Our starting design is a nanobody that rests against a mostly helical patch on its target, a response regulator from Cytophagales. All the structures and binding outcomes here are computational estimates, and none has been measured.

The target sequence: MNEKINKLECVLLIDDDEATNFYHKIILKEECTQVHVQAVSSAKEGLDFLLGRETFADSPKPGIIFLDINMPGMNGWDFLAKYNELSSDIHERSVIAMLTTSINPDDRERATAIPVVKEFVHKPLTPEVFKKIVQKNFAD

The starting nanobody: QLQLVESGGGLVQAGGSLRLSCTASGSYNMLGWFRQGPGKEREFVAYIFARKGSTYYADSVKGRFTISRDNAKNTLYLQMNSLKSEDTAVYYCAALQVRRGIYFVWGKGTRVTVSS

The two are predicted to dock like this:
Amino acid sequence: MNEKINKLECVLLIDDDEATNFYHKIILKEECTQVHVQAVSSAKEGLDFLLGRETFADSPKPGIIFLDINMPGMNGWDFLAKYNELSSDIHERSVIAMLTTSINPDDRERATAIPVVKEFVHKPLTPEVFKKIVQKNFAD
Amino acid sequence: QLQLVESGGGLVQAGGSLRLSCTASGSYNMLGWFRQGPGKEREFVAYIFARKGSTYYADSVKGRFTISRDNAKNTLYLQMNSLKSEDTAVYYCAALQVRRGIYFVWGKGTRVTVSS
């Protein structure tokens, strides 16, 4: 059963590509000026943010995680394996949206088989797609 | 193929002003400025959306720097006022192009030195 989250306070962007993170951060800040947008350049840094490690101890907890599939080292699928091991209270607070550069039926099919993945989204993220994700997963 | 040519850097006293220019040879989705100070990582300064004309600034420069555009000349300006020694950096014009992917195109940079 998938219940809507009461309020979106933070969005986490996980992508090793600086240009992508920069573009998405700006698009999201223009849509929701009151939401904290955190961009990280690796899956490890993303886990550190979720767990409040290092400099992230006082950071708001993300309601949406935009997760790139293709990253060097720990890729998006590897991140999901680690994320899946985290406590259920993290899973209840966050929506995972995977990002892809193309519409690949195999990747979409794989993502659909992973319960924690709620959205599968084509890059680049647009304001319209972001609004749909919020409307679908978050209460008014 | 898109080329960015910066100009306007130089030596200026703290509290002074300087205007940087960046002329683009083609189209872009966003155009703006980054900078890299001595021994520091490159950081965002300001940008403009090509279509909407909306602007965004780093917190460290808000209220002191103004970005503007002359569409006829395809030129971006950065007006820098109330300069501080911390503003000393190489300033890079940077464009974003959004096609199948998202890509930066970088200028060669122009040096700004703020003396105390």

We number sequentially along each chain, without an antibody numbering scheme. The nanobody's L96, V98, I102 and F104 together cover target residues E18, A19, T20, F22, Y23 and P124. Its M30, F34 and F44 also meet target F22, while its M30, Y47 and F49 lie against target I26. Among the polar contacts, binder R42 forms a salt bridge with target E18, and binder S54 hydrogen-bonds to target E30. We compare each mutant with the baseline, the best design so far.

We begin with I102E, and predicted affinity is much lower. The isoleucine sits against target A19, T20, Y23 and P124, whereas the mutant has no reliable bound pose. A likely reason is the cost of stripping water from a charged group on a largely nonpolar surface.

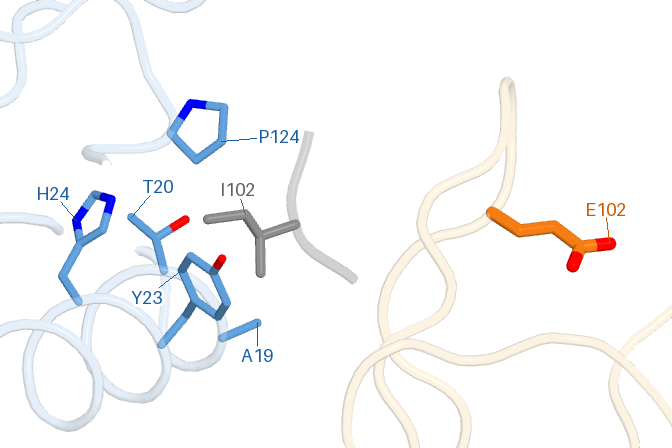
I102E is overlaid on the baseline pose, with the old side chain gray, the new one orange, and target A19, T20, Y23, H24 and P124 blue. These views use one predicted model apiece and draw its polar contacts as dashes; only those that persist from model to model count as bonds in the text.

Pairing L96F with Y103L gives far lower predicted affinity. Binder L96 nestles among target A19, F22 and Y23, while binder Y103 only grazes A19. The mutant cannot be placed with confidence. A rigid ring may crowd the leucine's space, though we cannot separate the two substitutions.

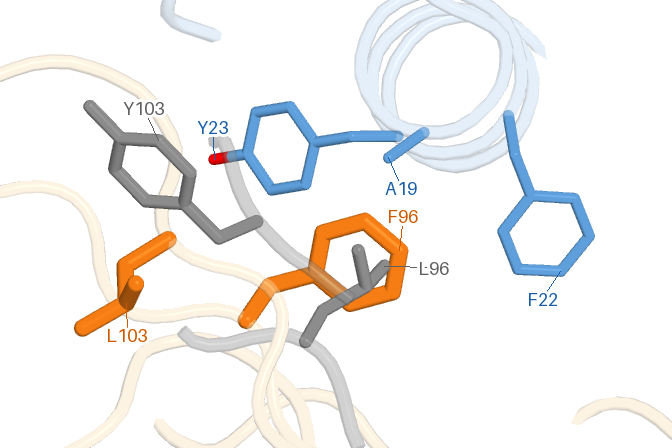
L96F and Y103L are shown with target A19, F22 and Y23.

With F104Y, predicted affinity is lower. The phenylalanine touches target E18, A19 and F22. Tyrosine adds a hydrogen bond to E18 but loses F22, and binder R42 loses its salt bridge to E18. Apparently the new hydrogen bond does not repay what it displaces.

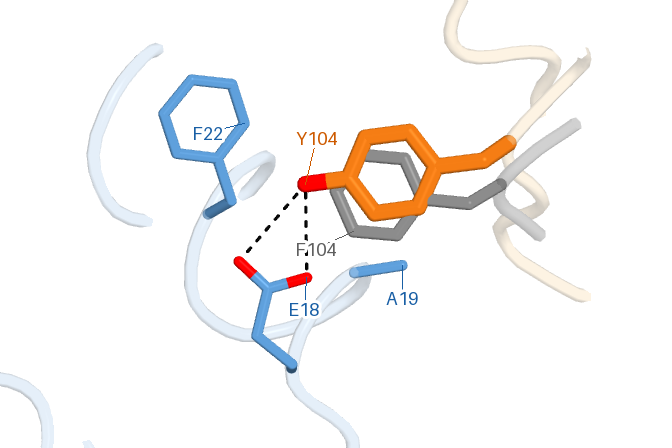
F104Y is shown beside target E18, A19 and F22.

F49K leaves predicted affinity about the same. The ring lies against target I26, I27 and E30, whereas lysine keeps only E30 and forms a salt bridge with it. Charge pairing seems to offset the lost nonpolar contact, and we keep the starting design.

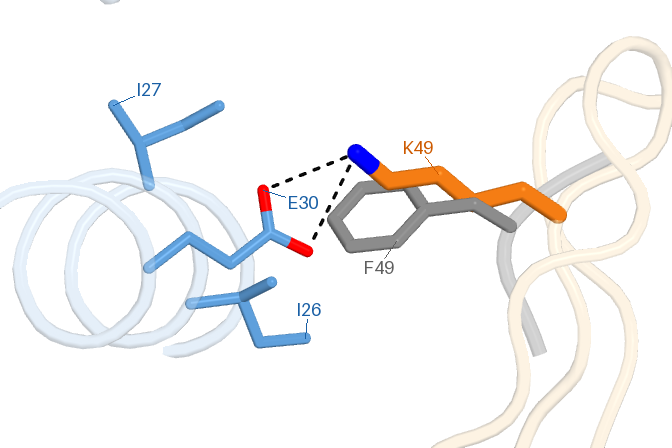
F49K appears with target I26, I27 and E30.

Next come F49N and F104L, with much lower predicted affinity. Two rings go at once, one from around target I26 and one from around target F22, and no convincing pose remains. The smaller side chains may cover too little surface, but either substitution could be responsible.

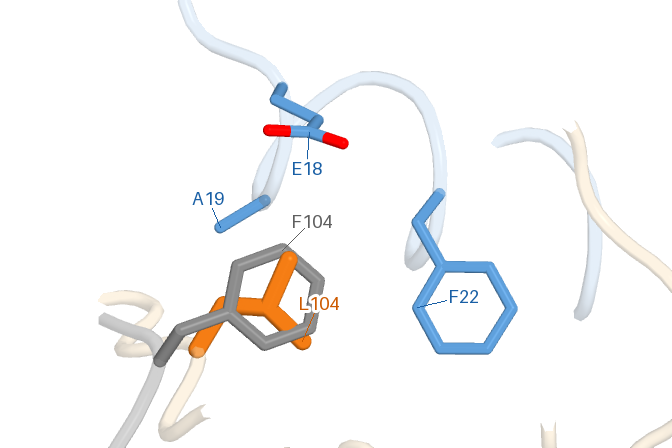
F104L is drawn against target E18, A19 and F22.

For M30L with R99G, predicted affinity is essentially unchanged. Methionine reaches target F22, Y23 and I26, while leucine reaches only I26. Binder position 99 makes no lasting contact before or after. The methionine's extra reach looks dispensable here, but neither substitution is carried forward.

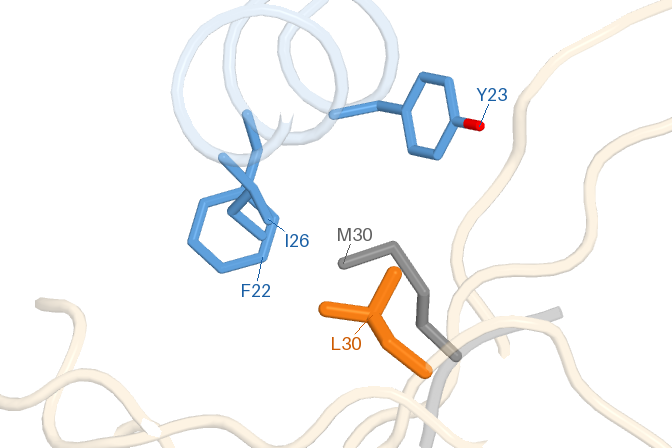
M30L is shown with target F22, Y23 and I26.

Combine V98I with F104I, and predicted affinity is far lower. In the baseline, binder V98 touches target Y23 and P124, and binder F104 lies by target A19 and F22. The mutant has no dependable pose. Both positions remain hydrophobic, which suggests that shape matters at one or both.

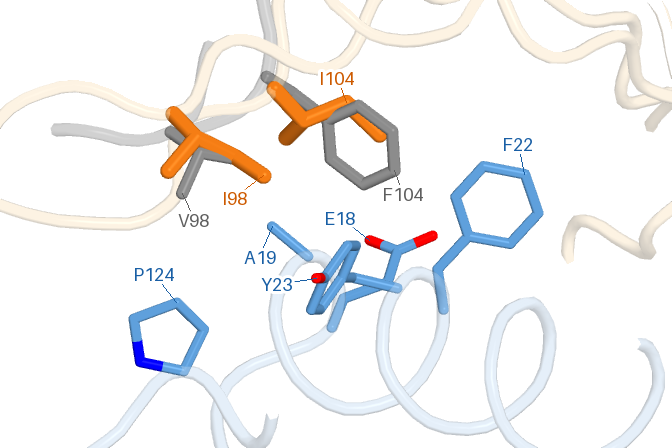
V98I and F104I appear among target E18, A19, F22, Y23 and P124.

I102Y comes out much lower in predicted affinity. The isoleucine's fit between target A19, T20, Y23 and P124 gives way to an uncertain pose. Tyrosine is uncharged, so its bulk or its hydroxyl is the probable difficulty.

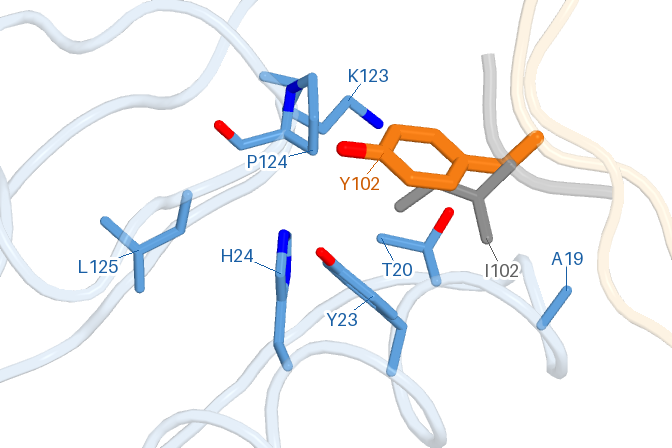
I102Y is overlaid on the baseline pose near target A19, T20, Y23, K123 and P124.

When we make R100F and I102R together, predicted affinity is much lower. Binder R100 merely brushes target T101, whereas binder I102 is well seated, and the mutant yields no trustworthy complex. A long, charged side chain at 102 is the likelier cause, given the single substitutions there, although R100F may contribute.

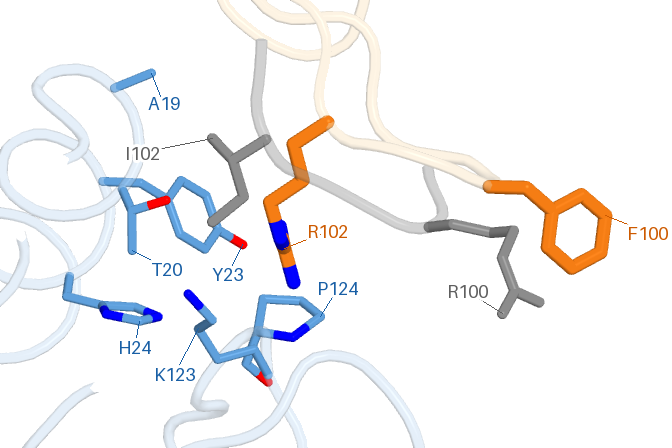
I102R and R100F are overlaid on the baseline pose near target A19, T20, Y23, K123 and P124.

Y56W plus L96Y sends predicted affinity far lower. Before the change, binder Y56 rests on target K29 and binder L96 on target A19, F22 and Y23. Afterward, the placement is unreliable. We may again suspect a ring at 96, though it again comes with another substitution.

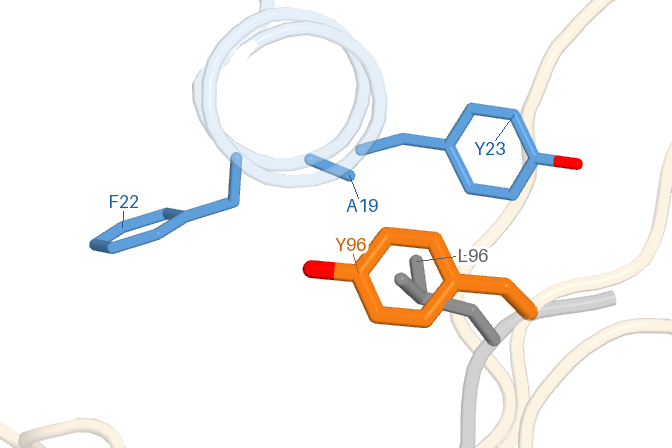
L96Y is drawn beside target A19, F22 and Y23.

With R99G and I102V, predicted affinity is higher. Valine keeps the isoleucine's contacts with target A19, T20, Y23 and P124, and glycine now grazes P124, where arginine had no steady partner. The contacts alone hardly explain the gain. Perhaps the smaller valine fits more easily, or glycine lets the loop settle. Both substitutions enter the baseline.

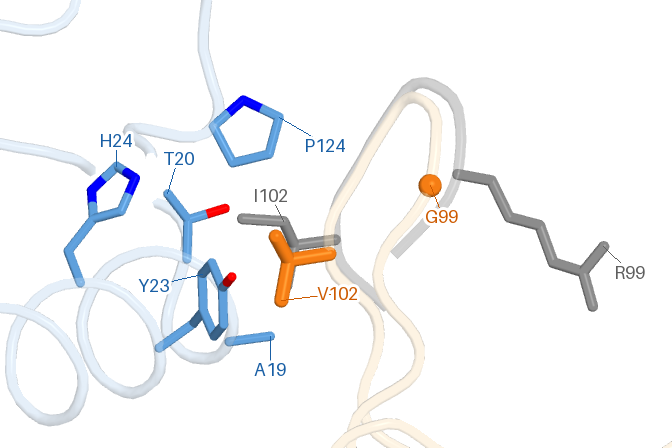
I102V and R99G are shown with target A19, T20, Y23, H24 and P124.

On that baseline, F104N makes predicted affinity much lower. The ring that met target E18, A19 and F22 becomes a small polar amide, and no clear pose emerges. This time the loss belongs to position 104 alone, plausibly because asparagine cannot replace the aromatic packing.

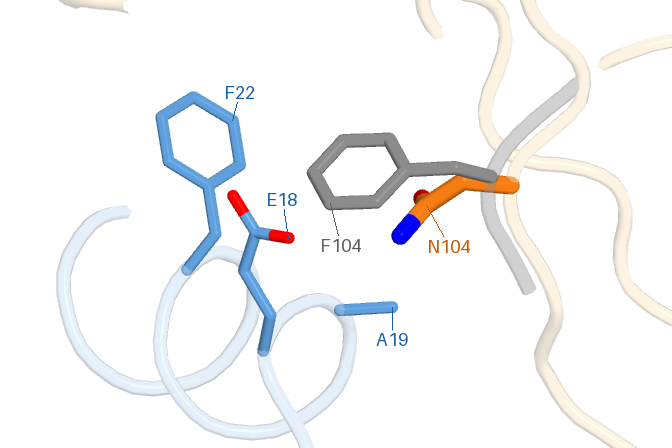
F104N is overlaid on the baseline pose beside target E18, A19 and F22.

N29F gives higher predicted affinity. The asparagine has no consistent target contact, but phenylalanine reaches target Y23, I26 and I27, and binder Y47 gains contact with target F22. The ring probably helps by covering more of the helix's hydrophobic face. We add it to the baseline.

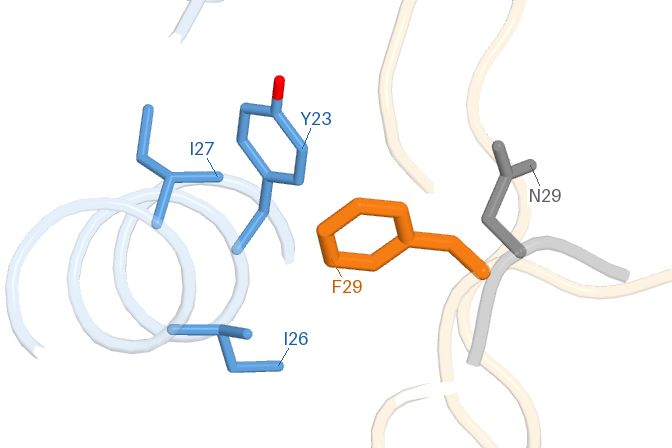
N29F appears with target Y23, I26 and I27.

For L96N together with V102L, predicted affinity is far lower. Both original residues touch target A19 and Y23, and the mutant finds no reliable seat. Polarity at 96 or a larger, differently branched side chain at 102 could each disturb that shared patch.

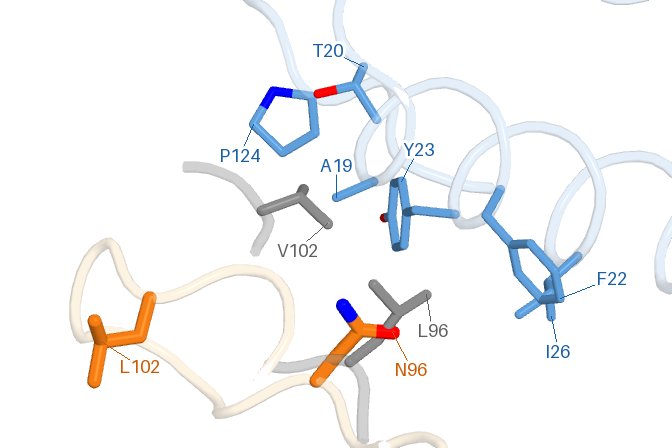
V102L and L96N are overlaid on the baseline pose near target A19, T20, F22, Y23 and P124.

Now take F49L with R100E: predicted affinity is higher. Leucine retains the ring's contacts with target I26 and E30, and glutamate, like the arginine before it, only skims target K123 and P124. Binder S54 actually loses its hydrogen bond to E30, so the contacts offer no clear explanation. A negative charge may suit the neighborhood of K123, or leucine may fit better alongside binder F29. Both substitutions join the baseline.

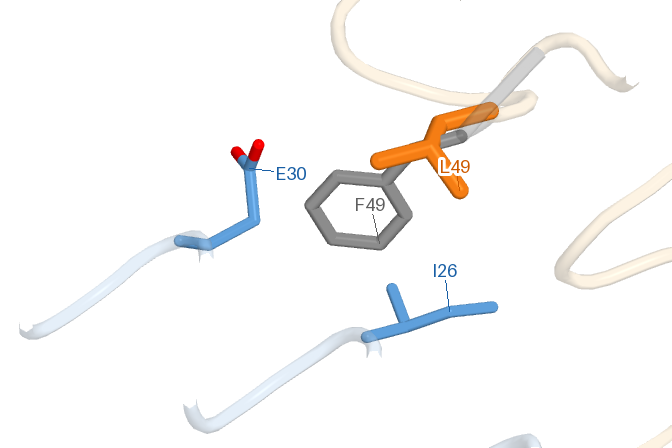
F49L is shown against target I26 and E30.

M30L with V102P leaves predicted affinity much lower. In the baseline, binder M30 touches target F22 and I26, and binder V102 touches target A19, T20, Y23 and P124. The mutant's pose is uncertain. Because M30L is tolerated in an earlier pairing, suspicion falls on proline, which restricts the backbone and may distort the loop.

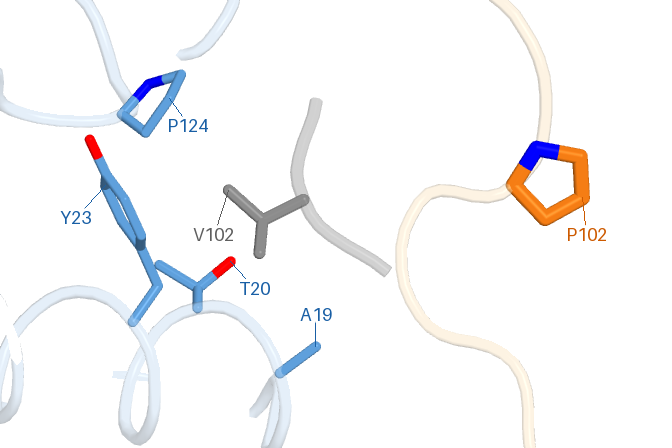
V102P is overlaid on the baseline pose beside target A19, T20, Y23 and P124.

The best design therefore carries N29F, F49L, R99G, R100E and I102V. Its predicted affinity is much higher than the starting design's, and its interface is modelled with confidence.

The final nanobody: QLQLVESGGGLVQAGGSLRLSCTASGSYFMLGWFRQGPGKEREFVAYILARKGSTYYADSVKGRFTISRDNAKNTLYLQMNSLKSEDTAVYYCAALQVGEGVYFVWGKGTRVTVSS

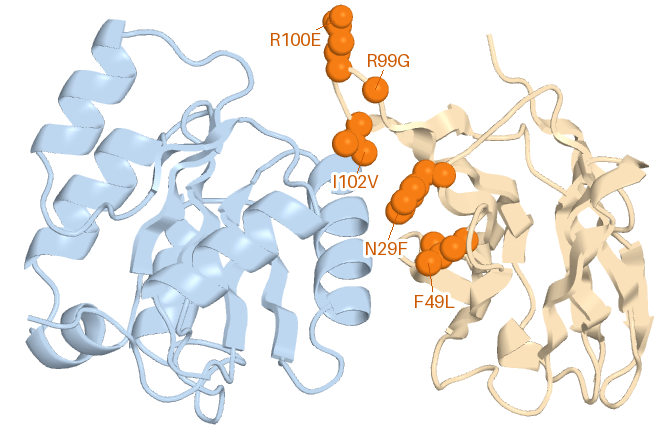
The final complex shows the target in pale blue and the binder in pale orange, with side chains that differ from the start as orange spheres.

So what does this target want from a binder? The predictions favor close-fitting hydrophobic cover over target A19, F22, Y23 and I26, extending to P124. On the binder, that means a small, branched residue such as valine at 102 and phenylalanine at 104. Leucine at 96 and valine at 98 also look worth keeping, though that evidence comes only from paired substitutions. A ring at binder position 29 extends the cover, while binder M30, F34, F44 and Y47 surround target F22.

The edge appears more flexible. Binder position 49 accepts phenylalanine, lysine or leucine, and the target's glutamates take polar partners: in the final model, target E18 pairs with binder R42, and target E30 with binder K52 and Y56. The predictions disfavor charge, bulk and probably proline at binder position 102, replacing the phenylalanine at 104, and probably rings or polar groups at 96.